# Designing a minibinder for a Bdellovibrio protein

The target is an endonuclease/exonuclease/phosphatase domain-containing protein from Bdellovibrio.

Target sequence: MIKGLILALSLSVSSYAFAEEIQKEIPADKDVHTQFGQCQHEFLPSNFDLFVWNIKKAEAKDRWARDFEYFVPKNDLILIQEGMIDSYVPNVILRQKNFCWDFATSFLEKDGDQTGVMNGSYARPSMVHFLRSPGREPVIKTPKMVLVSEYAIANSPFTLWVANIHGLNFVANKHNREQIEQVAAFLKKHEGPLIFAGDFNSWNGERLAYLDEILGKLKMKKLPFANDNRRFKLDHIYVRGLEATSTTLHNDIETSDHKPLSASFRLK

Starting binder: MKKYKFEKKDYSPELKKIIKYLKKWEKKGYDKEVKIFIKTVKRKYELYTTDPYTGVYPDSWERILKRVKKFFKKEDKKRKKK

All structures here, and the effect of every change, are computed predictions rather than measurements.

## 1. E75R

Say we engineer E75R into the binder: gain, loss, or no real change in binding?

Prediction: No real change. In the binder's third helix, E75 has no steady partner, and arginine only grazes target N155. The starting design remains the current lead.

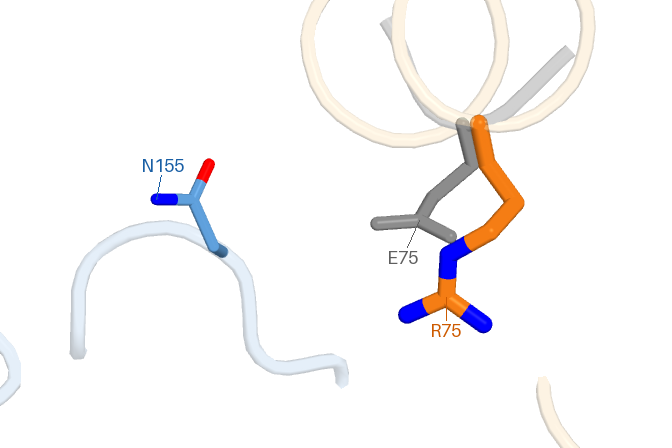
E75R beside target N155, with the old side chain gray, the new one orange and the target blue. Each close-up shows one of several predicted models, with close polar atoms joined by dashes; the text goes by what most predictions agree on, which may be fewer bonds.

## 2. R63Y+F71W

Would the R63Y+F71W variant be a stronger or a weaker candidate?

Prediction: Weaker, it seems. Both positions lie in the binder's third helix, where R63 rests against target R124 despite their like charges, and F71 covers the target loop N155, S156 and P157. The variant cannot be placed reliably on the target, so its contacts are unknown, and either change could be responsible.

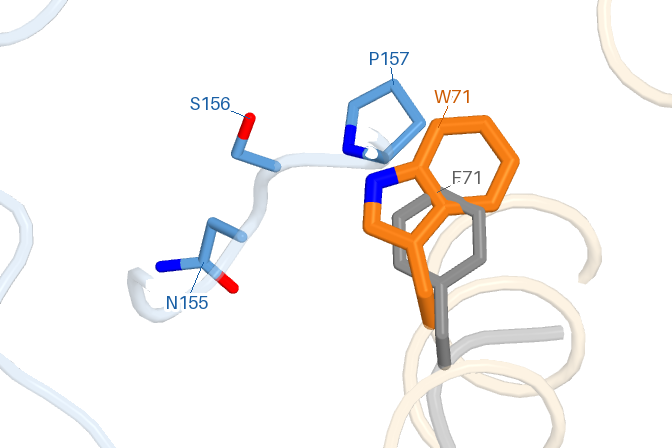
F71W with target N155, S156 and P157.

## 3. Y57F

Does Y57F make this a better or a worse binder?

Prediction: A worse binder. The binder's loop residue Y57 hydrogen-bonds to target Q35 and D102 and lies against Q35 and P125. Phenylalanine keeps the ring but lacks the hydroxyl, and the variant has no dependable docked position. This suggests that the hydroxyl's bonds help seat the loop.

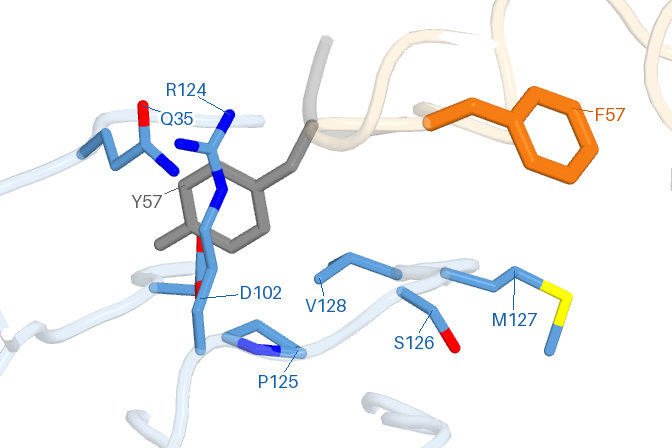
Y57F among target residues including Q35, D102 and P125.

## 4. D51E+G55L

Suppose we introduce D51E+G55L: gain, loss, or no real change?

Prediction: Gain, and this variant becomes the current lead. In the binder's strand, L55 keeps glycine's backbone hydrogen bond to target V128 and adds side-chain packing against H33 and V128. In the preceding loop, E51 touches target H129, where D51 made a hydrogen bond.

The binder's N-terminal tail also engages, with M1 against target T34 and F36 and Y4 against target Q35. Meanwhile, binder Y53 leaves target K30, and binder Y57 loses its bond to Q35. The added packing may explain the gain, though this variant cannot separate the two changes.

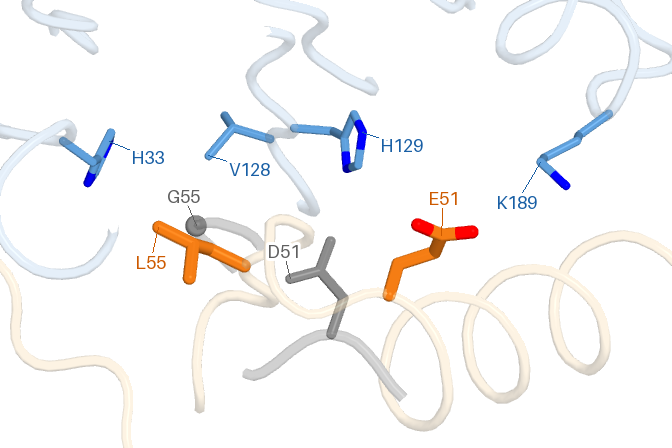
G55L and D51E with target H33, V128, H129 and K189.

## 5. S60A

Would S60A give a stronger or a weaker candidate?

Prediction: Much weaker, it seems. Serine and alanine both touch target S126 from the binder's third helix, so the local contacts do not explain the drop. Elsewhere, binder R43 gains a salt bridge to target E191 and binder K44 a hydrogen bond to target T159, but the tail's M1 and Y4 packing disappears.

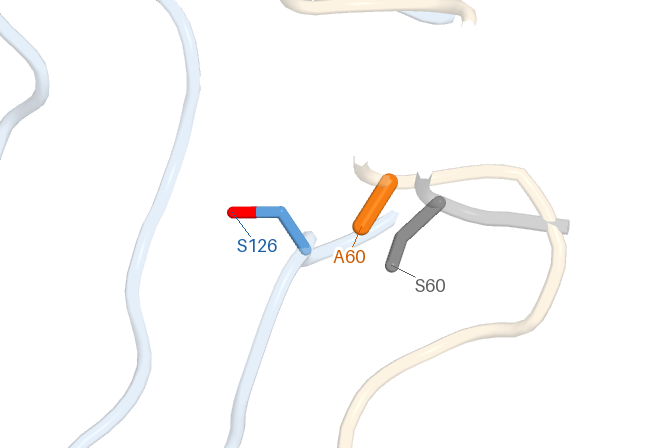
S60A beside target S126.

## 6. F6Y

Is the binder better or worse with F6Y?

Prediction: Neither; it stays comparable. The ring at this loop position moves from target H33 to K30. Binder K3 and Y4 pick up contacts with target D31, Q114 and H33, while binder K44 loses its bond to the target's S126 backbone. These shifts may offset each other, and the current lead stands.

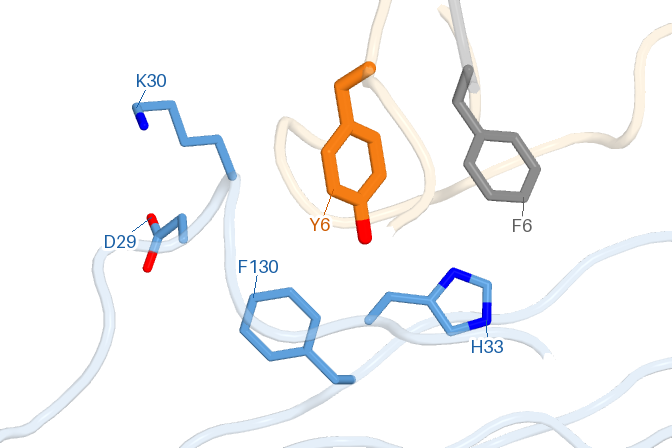
F6Y with target D29, K30, H33 and F130.

## 7. K3E+R43Y

Say we build in K3E+R43Y: gain, loss, or no real change?

Prediction: A large loss. In the binder's tail, K3 brushes target D31, H33 and Q35, whereas E3 finds no lasting contact, perhaps repelled by D31. In the second helix, R43 hydrogen-bonds to the backbone of target K189, while tyrosine instead leans on target W161 and K189. The M1 and Y4 packing is lost too. Either change, or both, could be at fault.

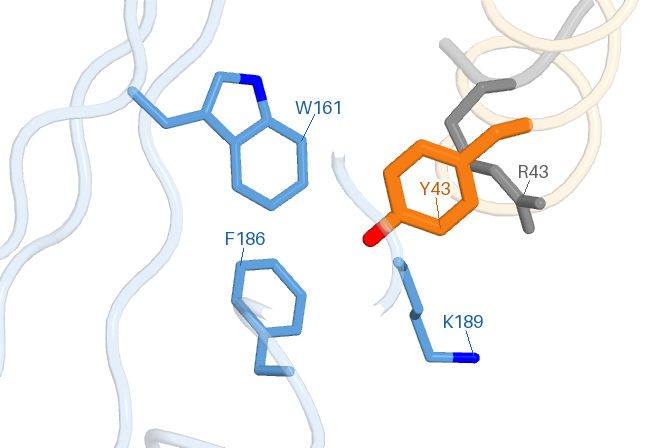
R43Y with target W161, F186 and K189.

## 8. F6I+F37L+D59E

Would F6I+F37L+D59E be a stronger or a weaker candidate?

Prediction: Weaker, it seems. Binder I6 loses the contact F6 has with target H33. In the second helix, L37 keeps target P157 and adds F158. In the third, D59's salt bridge to target R124 gives way to E59 sitting near the similarly charged target E42. That trade looks unfavorable, and the M1 and Y4 packing goes again, but no single cause is isolated.

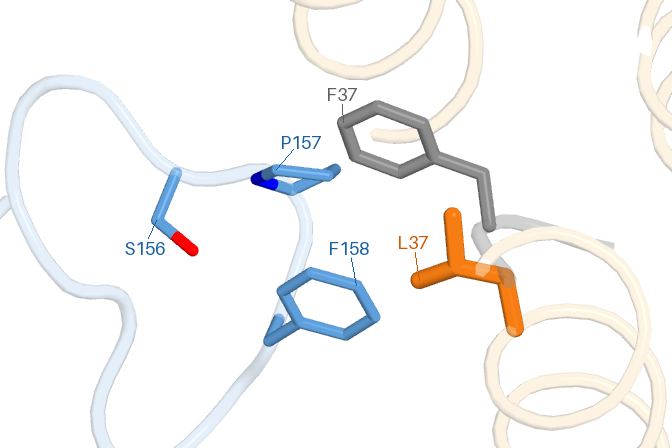
F37L with target S156, P157 and F158.

## 9. R43G

Does R43G turn this into a better or a worse binder?

Prediction: A far worse binder. Glycine removes the side chain that reaches the backbone of target K189, and no trustworthy bound arrangement emerges. Both the missing hydrogen bond and glycine's tendency to loosen a helix could contribute.

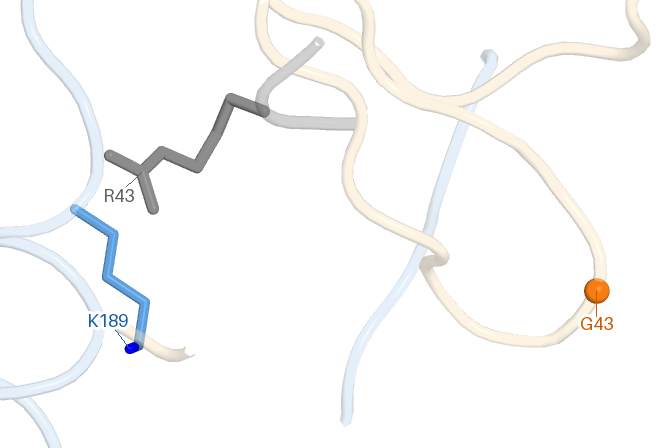
R43G laid onto the earlier design's pose, beside target K189.

## 10. L55N

Suppose we make L55N: gain, loss, or no real change?

Prediction: A large loss. Asparagine preserves the strand's backbone bond to target V128 and hydrogen-bonds to target H33, but gives up leucine's packing against both. Binder Y53 and Y57 gain hydrogen bonds, while M1 and Y4 lose their packing. Since only position 55 changes, the result suggests that nonpolar bulk suits this spot better than a polar group.

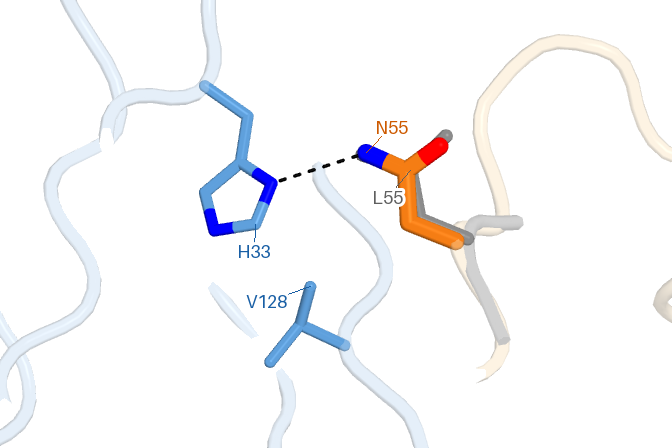
L55N with target H33 and V128.

## 11. K44R+R63V+R67E

Would K44R+R63V+R67E be a stronger or a weaker candidate?

Prediction: Much weaker, it seems. In the current lead's second helix, K44 hydrogen-bonds to target S126 and pairs with E150. In the third, R63 forms a salt bridge with target E42 and bonds to the R124 and P125 backbone, while binder R67 lies against target F43 and A152. Valine cannot make R63's polar contacts, but the variant's placement is too uncertain to show which change matters.

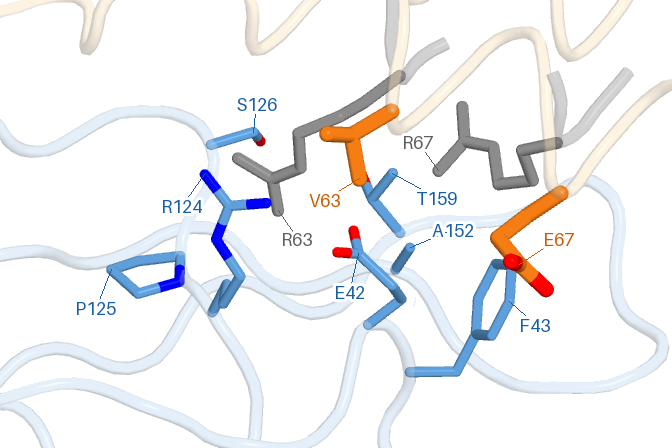
R67E and R63V laid onto the earlier design's pose, near target E42, F43, R124, P125 and A152.

## 12. K5I

Does K5I leave us with a better or a worse binder?

Prediction: A better binder, and it becomes the current lead. Neither lysine nor isoleucine at this tail position touches the target consistently, so the contacts leave the improvement unexplained.

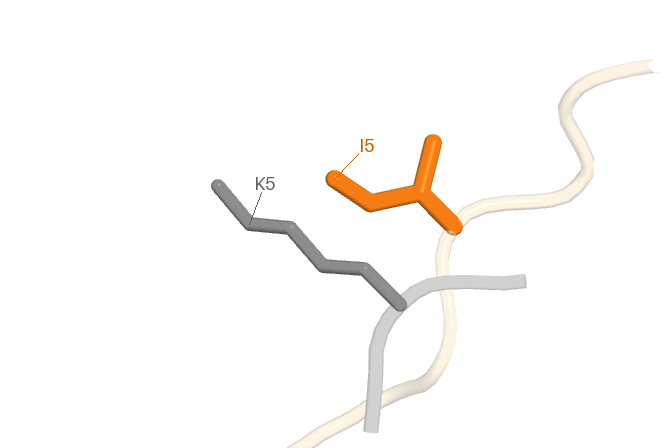
K5I, with no target residue close enough to draw.

## 13. F6Y+E51D+R67H

Say we engineer in F6Y+E51D+R67H: gain, loss, or no real change?

Prediction: Gain, and all three changes enter the current lead. Binder position 6 now lacks a steady contact with either ring. Restoring binder D51 restores its hydrogen bond to target H129. In the third helix, H67 keeps arginine's packing against target F43 and A152, but bonds to the backbone of I153 and S156 instead of S156 and F158. The shorter side chains may fit these partners better, although the credit belongs to the combination.

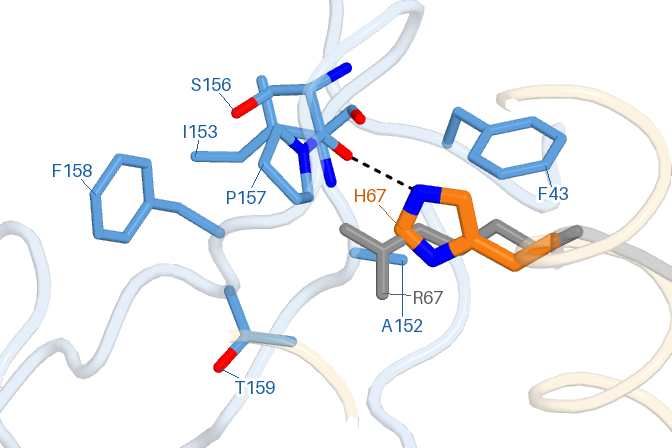
R67H among target residues including F43, A152, I153, S156 and F158.

## 14. Y53N

Would Y53N be a stronger or a weaker candidate?

Prediction: Neither; it seems equivalent. In this binder loop, asparagine loses target D29 but keeps both the backbone bond and the packing with F130, which may be what matters here. Binder K3 also lets go of target Q114, and binder H67 of target A152. The current lead keeps Y53.

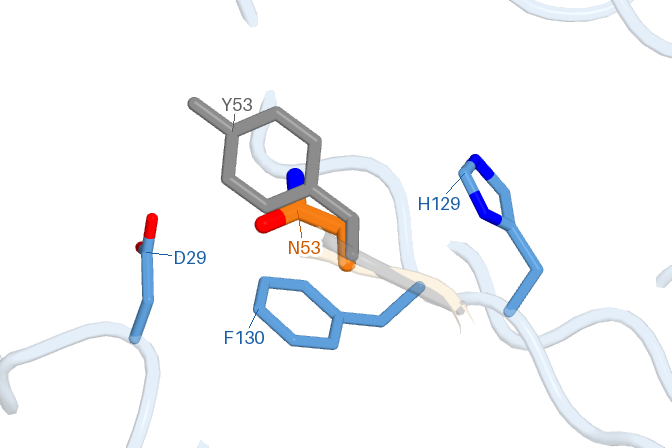
Y53N with target D29, H129 and F130.

## What this target wants

The best design is variant 13, which carries K5I+F6Y+G55L+R67H relative to the start. It is predicted to be a far better binder than the starting design, with a confidently modelled interface.

Final binder: MKKYIYEKKDYSPELKKIIKYLKKWEKKGYDKEVKIFIKTVKRKYELYTTDPYTLVYPDSWERILKHVKKFFKKEDKKRKKK

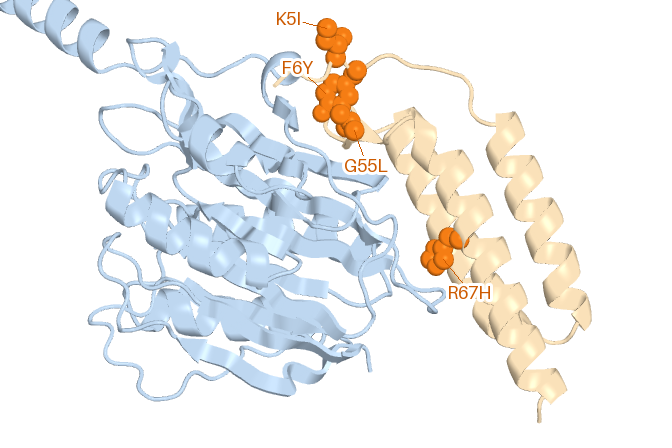
The final complex, with the target pale blue, the binder pale orange and side chains that differ from the start as orange spheres.

The predictions favor a binder strand whose backbone pairs with target V128, with nonpolar leucine at position 55. Single changes also support tyrosine at 57, bonding to target D102, serine at 60, against target S126, and arginine at 43, which in the final model reaches target E150, W161, K189 and H190. Isoleucine is preferred to lysine at 5, for unclear reasons.

With less certainty, combined changes favor binder K44 and D59 opposite the complementary charges of target E150 and R124. They also favor hydrogen-bonding side chains at binder D51, R63 and H67, and the F71 ring over the target's P157 loop. Binder positions 6, 53 and 75 tolerate the single changes tried.

The predictions argue against Y57F, S60A, R43G and L55N, and suggest caution with anything that dislodges the binder's N-terminal tail, a feature shared by several variants predicted to be weaker.